The target was an excisionase from Gammaproteobacteria, a type of protein that helps integrated DNA leave a chromosome. The site lay mostly on its helices and adjoining strands, where a tryptophan sat among lysines, arginines and a histidine.

Target sequence: MNQSELDLNQWVTIQELAKRYRQFSLSQLKHLIWKRREHHGLARCYRIIGKKGYINLNLFTMWMNGELPEQNGATDK

The starting design, a 74-residue minibinder: MKSLEDFKQMTVAVANEMGTKKAAEMAADVRKTKSFDELIDALDVIVQYIEDMPELKEHLEKFDAIFEEMMAQQ

Folding the sequences together gives this model.
Amino acid sequence: MNQSELDLNQWVTIQELAKRYRQFSLSQLKHLIWKRREHHGLARCYRIIGKKGYINLNLFTMWMNGELPEQNGATDK
Amino acid sequence: MKSLEDFKQMTVAVANEMGTKKAAEMAADVRKTKSFDELIDALDVIVQYIEDMPELKEHLEKFDAIFEEMMAQQ
Repeated sequence: MNQSELDLNQWVTIQELAKRYRQFSLSQLKHLIWKRREHHGLARCYRIIGKKGYINLNLFTMWMNGELPEQNGATDK
Repeated sequence: MKSLEDFKQMTVAVANEMGTKKAAEMAADVRKTKSFDELIDALDVIVQYIEDMPELKEHLEKFDAIFEEMMAQQ
């Protein structure tokens, strides 16, 4: 269990993520999340809560670095 | 060119093609959306529901086309 999953401050909307981290465009993030099944570990970083989508900042950062357990099996390609 | 309501109607039509009670519930949620951002969230719920169902691959492709058209219009 990652403590970031228990921290409400880590869960932000896709729009808020794009505003805070300008290296990501909103369009890029929406497409990435839309295709999340194709990216091992990415579904763990995303929650639909009350019919709105949230990304966990710490888990997403770990995913980008290849550090999630789901990525250690076969995701190096 | 297309309005939010146009995309909502397209999404509802595809959801209704699925023919299940769950699909009807998700279509109702689509009708309640008030922004493109909310509509994308509702589409995510539908895709999460059907992504493991090979018999609904054609519906998944239609939802993908709706999403891509919305993104291209921005």

All the structures and binding effects described here were predicted by computation, and none was measured.

At the start, the binder's L43 and V47 on helix 3 and F63 and F67 on helix 4 gathered around the target's W34, while acidic side chains paired with the target's basic ones nearby. Each round mutated the parent sequence, meaning the best design up to that point.

## Round 1: L43F+D64Y

The L43F+D64Y variant was a far worse predicted binder than the parent sequence. L43 had rested against the target's W34, while D64, on helix 4, had hydrogen-bonded to that tryptophan and formed a salt bridge with target K35. The variant could not be placed reliably. Added bulk or lost polar contacts could have been responsible.

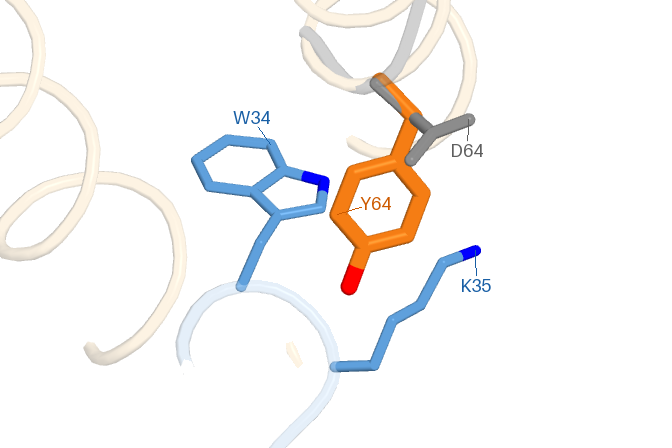
D64Y laid onto the parent's pose near target W34 and K35, with the old side chain gray, the new one orange and target residues blue. Here and below, any dashes link polar atoms that lie close in one sampled model; the discussion ignores those that don't recur across predictions.

## Round 2: D37E

The binder bearing D37E performed about like the parent sequence in the predictions. The longer acid, on helix 3, kept the hydrogen bond to target Q15 and added packing there and a salt bridge to target K52. Elsewhere, some packing against target K51 and H31 dropped out, perhaps offsetting the gains. D37 stayed.

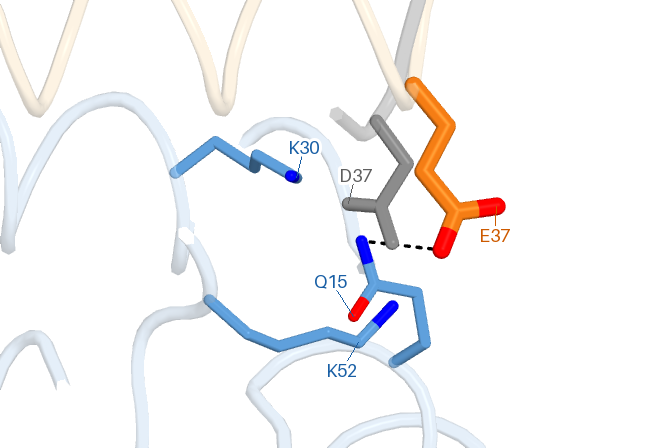
D37E beside target Q15, K30 and K52.

## Round 3: D64L

With D64L in place, the binder was expected to bind far worse. Leucine is close to aspartate in size but can supply neither the hydrogen bond to target W34 nor the charge for target K35. No dependable pose emerged, suggesting that this position needed its polar group.

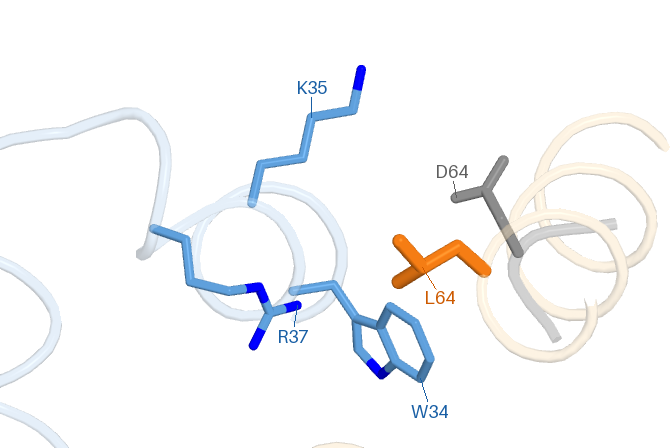
D64L with target W34, K35 and R37.

## Round 4: L43Y+F67A

L43Y+F67A made for a worse predicted binder, with an uncertain pose. F67 had lain across the target's K30, H31 and W34, a span alanine cannot cover, while tyrosine put a larger, more polar group where L43 had met W34. Their effects could not be separated.

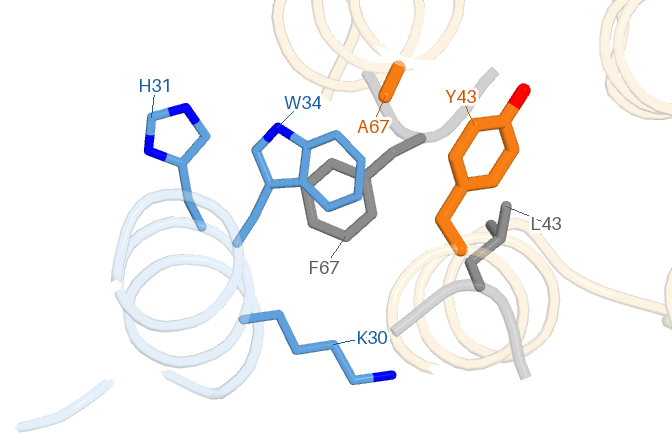
L43Y+F67A near target K30, H31 and W34.

## Round 5: F67I

F67I made the design bind worse in the predictions and left its placement unresolved. Isoleucine is still hydrophobic, but it is shorter and branches near the backbone. It probably could not reach the target surface around W34 as the ring had.

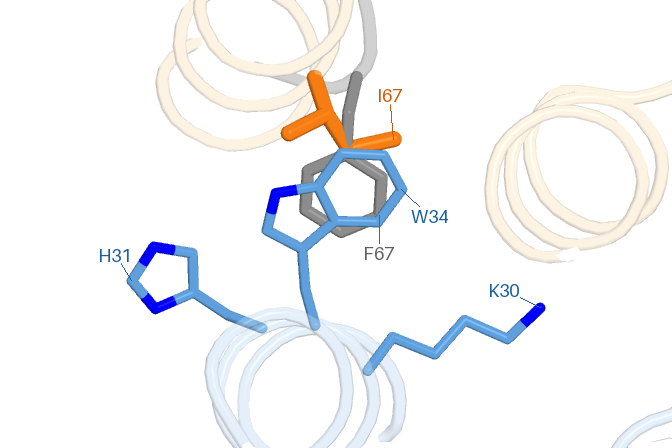
F67I alongside target K30, H31 and W34.

## Round 6: F67D

The F67D variant was computed to be a far worse binder than the parent sequence. An acid might seem to suit the target's nearby K30, but no trustworthy complex formed. The likely cost was putting a small, charged group where a broad nonpolar face had covered target W34.

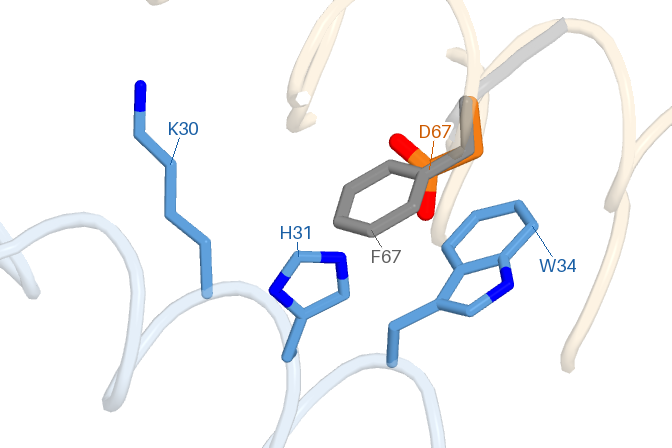
F67D laid onto the parent's pose, with target K30, H31 and W34.

## Round 7: D41E

The binder bearing D41E roughly matched the parent sequence in predicted binding. Either acid at this helix 3 position leaned against target K52 and formed a salt bridge with it. The flexible lysine apparently accommodated the extra length, and the mutation was not kept.

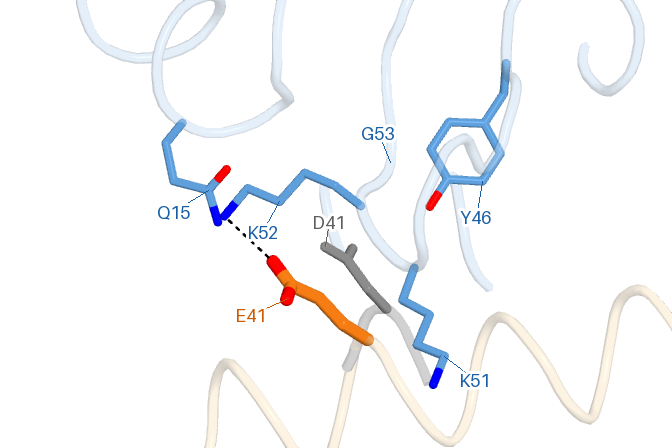
D41E among target Q15, Y46, K51, K52 and G53.

## Round 8: D41E+D52V

With D41E+D52V in place, modelled binding was about the same, and the parent sequence stood. E41 again paired with target K52, this time also hydrogen-bonding to target Q15. Farther along helix 3, valine gave up D52's salt bridge to target R37 and found no lasting partner, so that bridge appeared dispensable.

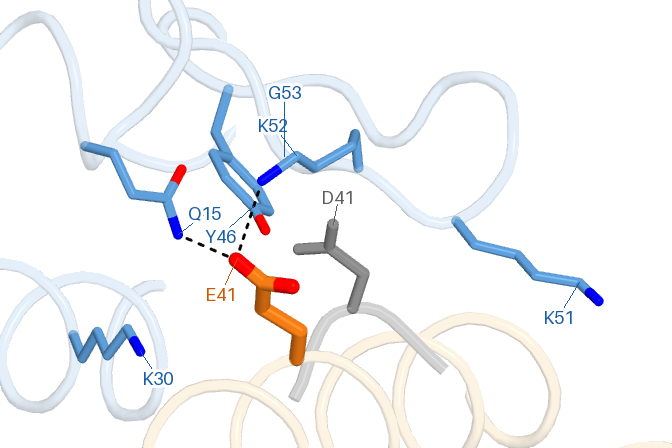
D41E with target Q15, K30, Y46 and K52.

## Round 9: E51Q+E68D

E51Q+E68D made for an essentially unchanged binder in the predictions, and neither mutation was retained. On helix 3, E51's backbone hydrogen bond with target R37 gave way to glancing contact with R36 and R37. On helix 4, position 68 traded a hydrogen bond to target H31 for a salt bridge to target K35.

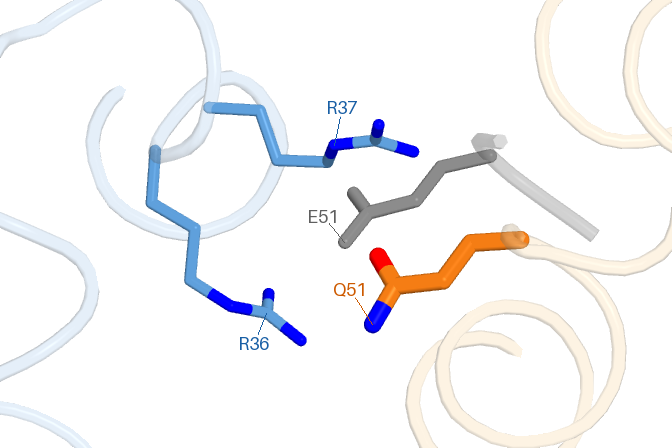
E51Q next to target R36 and R37.

## Round 10: F63Y+F67S

F63Y+F67S made predicted binding far worse, with no reliable pose. Both phenylalanines had touched target W34. Serine removed one ring and tyrosine added a hydroxyl to the other. The result fitted the earlier losses at position 67, though F63Y's share was unknown.

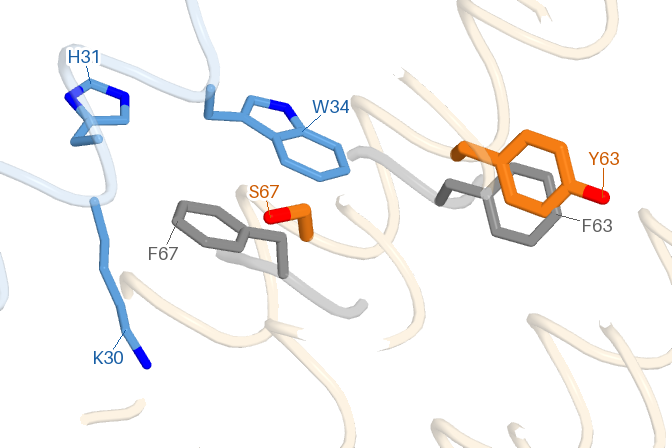
F63Y+F67S facing target K30, H31 and W34.

## Round 11: L43F+F63V

The L43F+F63V variant was a worse predicted binder than the parent sequence. One side chain against target W34 grew while another shrank, and the binder's position became uncertain. The shape of the pocket around the tryptophan may have mattered as well as its hydrophobicity.

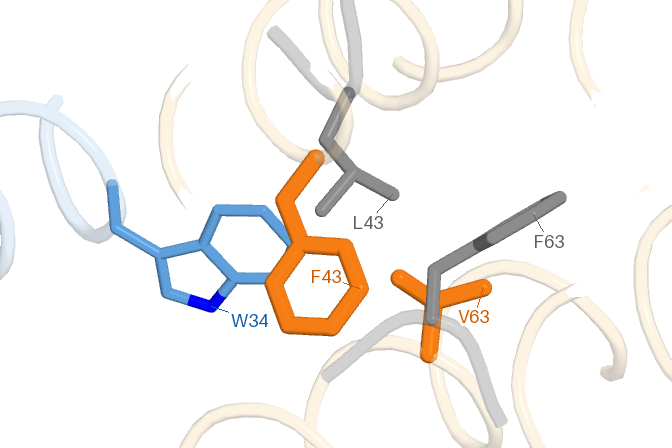
L43F+F63V around target W34.

## Round 12: D64F

The binder bearing D64F underperformed the parent sequence in the predictions and lacked a well-defined pose. An aromatic ring can stack with tryptophan, but it apparently could not make up for aspartate's polar contacts with target W34 and K35.

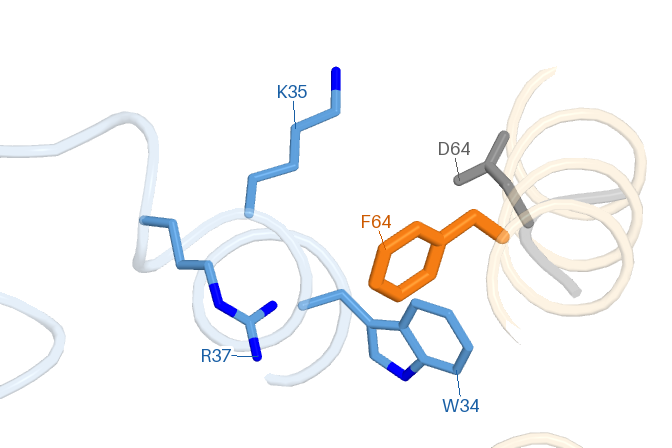
D64F near target W34, K35 and R37.

## Round 13: M71N

With M71N in place, the binder was expected to bind about as well as before. M71, on helix 4, had nestled against target S27, K30 and H31, whereas asparagine only grazed S27 and H31. That packing seemed to contribute little, and the parent sequence was unchanged.

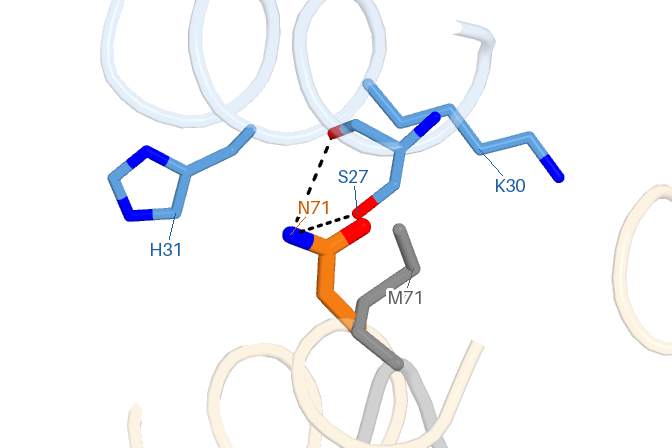
M71N beside target S27, K30 and H31.

## Round 14: I40Y

I40Y made for a far better predicted binder and entered the parent sequence. Isoleucine at this helix 3 position had contacted only target K30. Tyrosine kept that contact, reached target I14 and W34, and hydrogen-bonded to the backbone of K30. Elsewhere, binder D44 gained packing against target I48, and binder M71 lost it against target H31.

The ring probably filled space that isoleucine had left open, while its hydroxyl found a backbone partner, which moves less than a long side chain does.

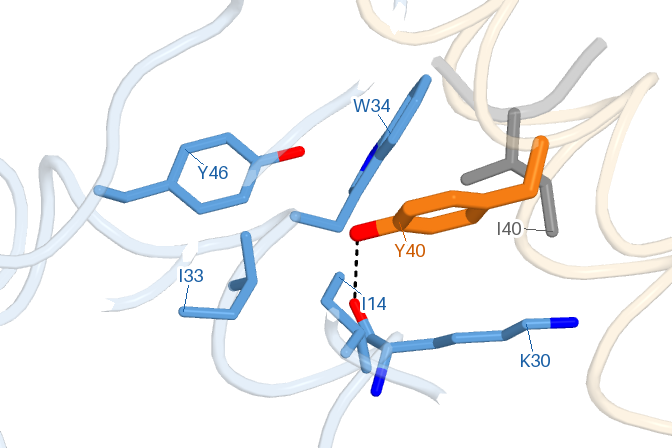
I40Y among target I14, K30, I33, W34 and Y46.

## Round 15: E68K

E68K made the design bind better in the predictions and was carried forward alongside I40Y. In the parent sequence, E68 had touched and hydrogen-bonded to target H31 and formed a salt bridge with target K35. Lysine gave these up and put a positive charge near K35.

Binder M71 regained contact with target H31, but Y40 lost its packing against target W34 and D64 lost its bridge to target K35. These contacts did not explain the improvement.

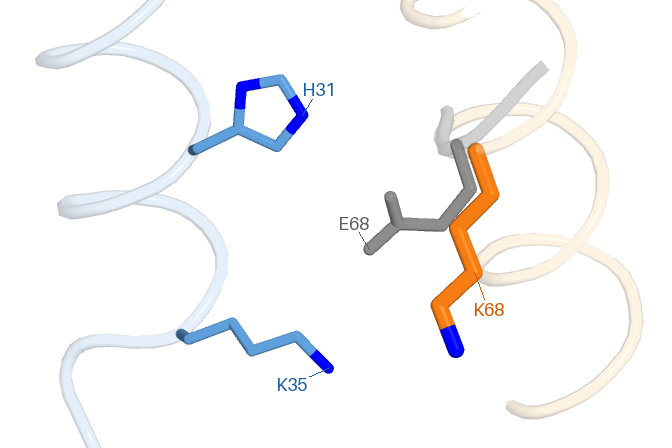
E68K with target H31 and K35.

## Round 16: D44Q+E51Y

The D44Q+E51Y variant was a better predicted binder than the parent sequence and replaced it. D44, on helix 3, had formed a salt bridge with target R36, hydrogen-bonded to target Y46 and rested against Y46 and I48. Glutamine instead lay against target W34 and hydrogen-bonded to R36. Y51 kept E51's packing against target R37 without the salt bridge.

Among other shifts, binder Q48 gained a hydrogen bond to target R37, and binder D41 lost its bridge to target K52. A neutral amide may sit more comfortably beside tryptophan, and aromatic rings often pair well with arginine, but neither mutation was tested alone.

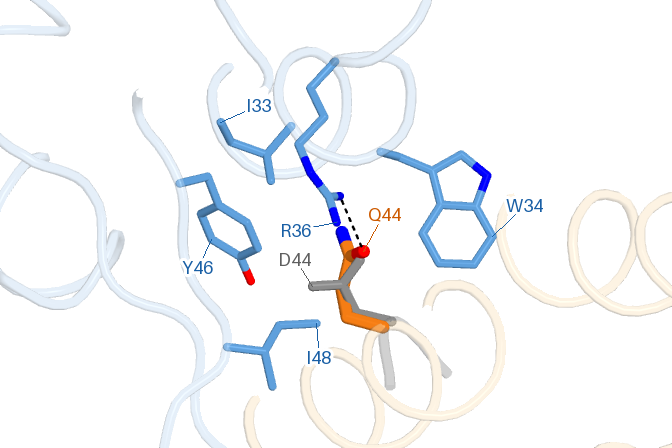
D44Q among target I33, W34, R36, Y46 and I48.

## Round 17: Y40E

The binder bearing Y40E fell short of the parent sequence in computed binding, so Y40 stayed. Glutamate still touched target K30 and added a salt bridge to it, but lost the backbone hydrogen bond and the contact with target I14. Charge pairing was apparently worth less here than tyrosine's fit.

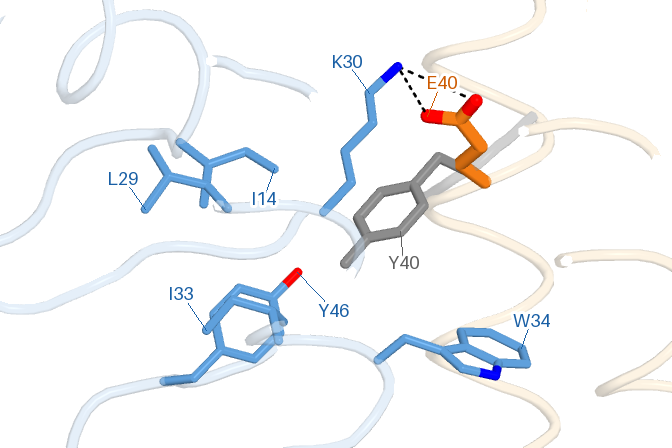
Y40E near target I14, K30, I33 and W34.

## Round 18: F67M

With F67M in place, predicted binding was about the same, and F67 was retained. Methionine held on to target W34 while letting go of K30 and H31, and binder M71 also came into contact with the tryptophan. Reaching W34 with a nonpolar side chain may therefore have been this position's main job, although isoleucine and aspartate had been tried in an earlier parent sequence.

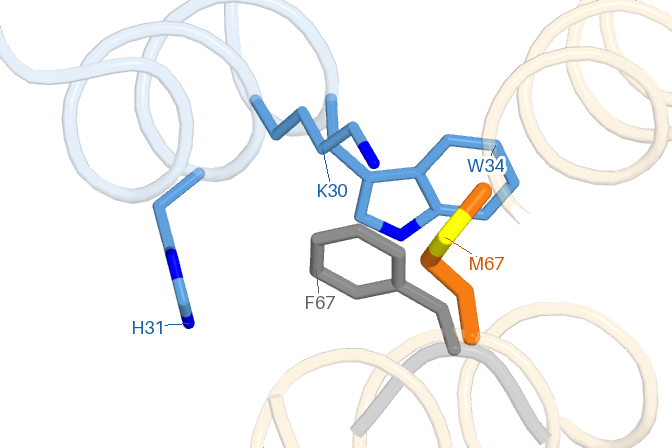
F67M against target K30, H31 and W34.

## Round 19: M71E

M71E made for a binder of much the same predicted strength and was not kept. Glutamate stayed against target H31, lost contact with target S27 and swapped packing for a salt bridge at target K30. As with asparagine, the position tolerated quite different chemistry.

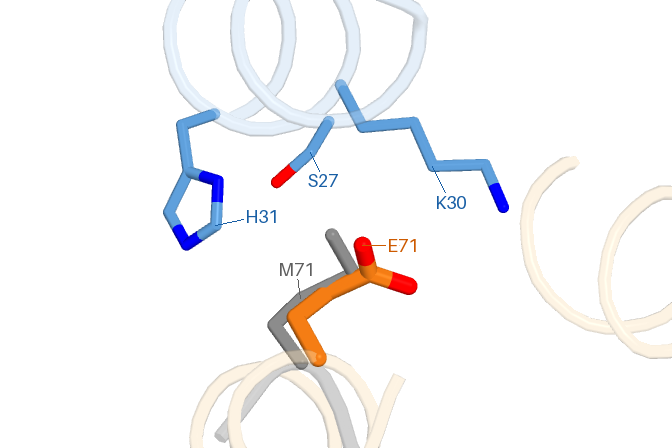
M71E alongside target S27, K30 and H31.

## The best design

The best design carried I40Y+D44Q+E51Y+E68K. It was predicted to bind far better than the start, and its interface was modelled with confidence.

Its sequence: MKSLEDFKQMTVAVANEMGTKKAAEMAADVRKTKSFDELYDALQVIVQYIYDMPELKEHLEKFDAIFKEMMAQQ

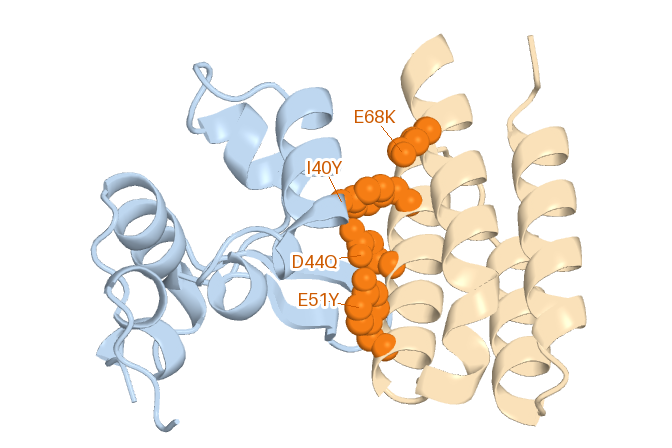
The whole final complex, with the target pale blue, the binder pale orange and the side chains that differ from the start as orange spheres.

## What this target wants from a binder

The predictions favored a binder that enclosed the target's W34 between helices 3 and 4. Binder L43, V47 and F67 supplied the nonpolar surface, and D64 supplied a hydrogen bond. Position 67 did best with phenylalanine or a long, flexible methionine. At position 64, the hydrogen bond seemed more important than the salt bridge to target K35, which the best design lacked.

On helix 3, the predictions strongly favored tyrosine at position 40, reaching the target's I14 and the backbone of K30. They also favored Q44 and Y51 as a pair, facing the target's W34, R36 and R37. On helix 4, lysine was preferred to glutamate at position 68, for reasons that remained unclear. Binder positions 37, 41, 52 and 71 accepted the substitutions tried with little effect.

The changes to avoid were hydrophobic replacements for D64 and short or polar side chains at position 67. Mutations at binder L43 and F63 also called for caution, though they appeared only in pairs. Despite the site's positive charge, extra salt bridges did not reliably improve predicted binding, and the favored design appeared to rely more on close packing and well-placed hydrogen bonds.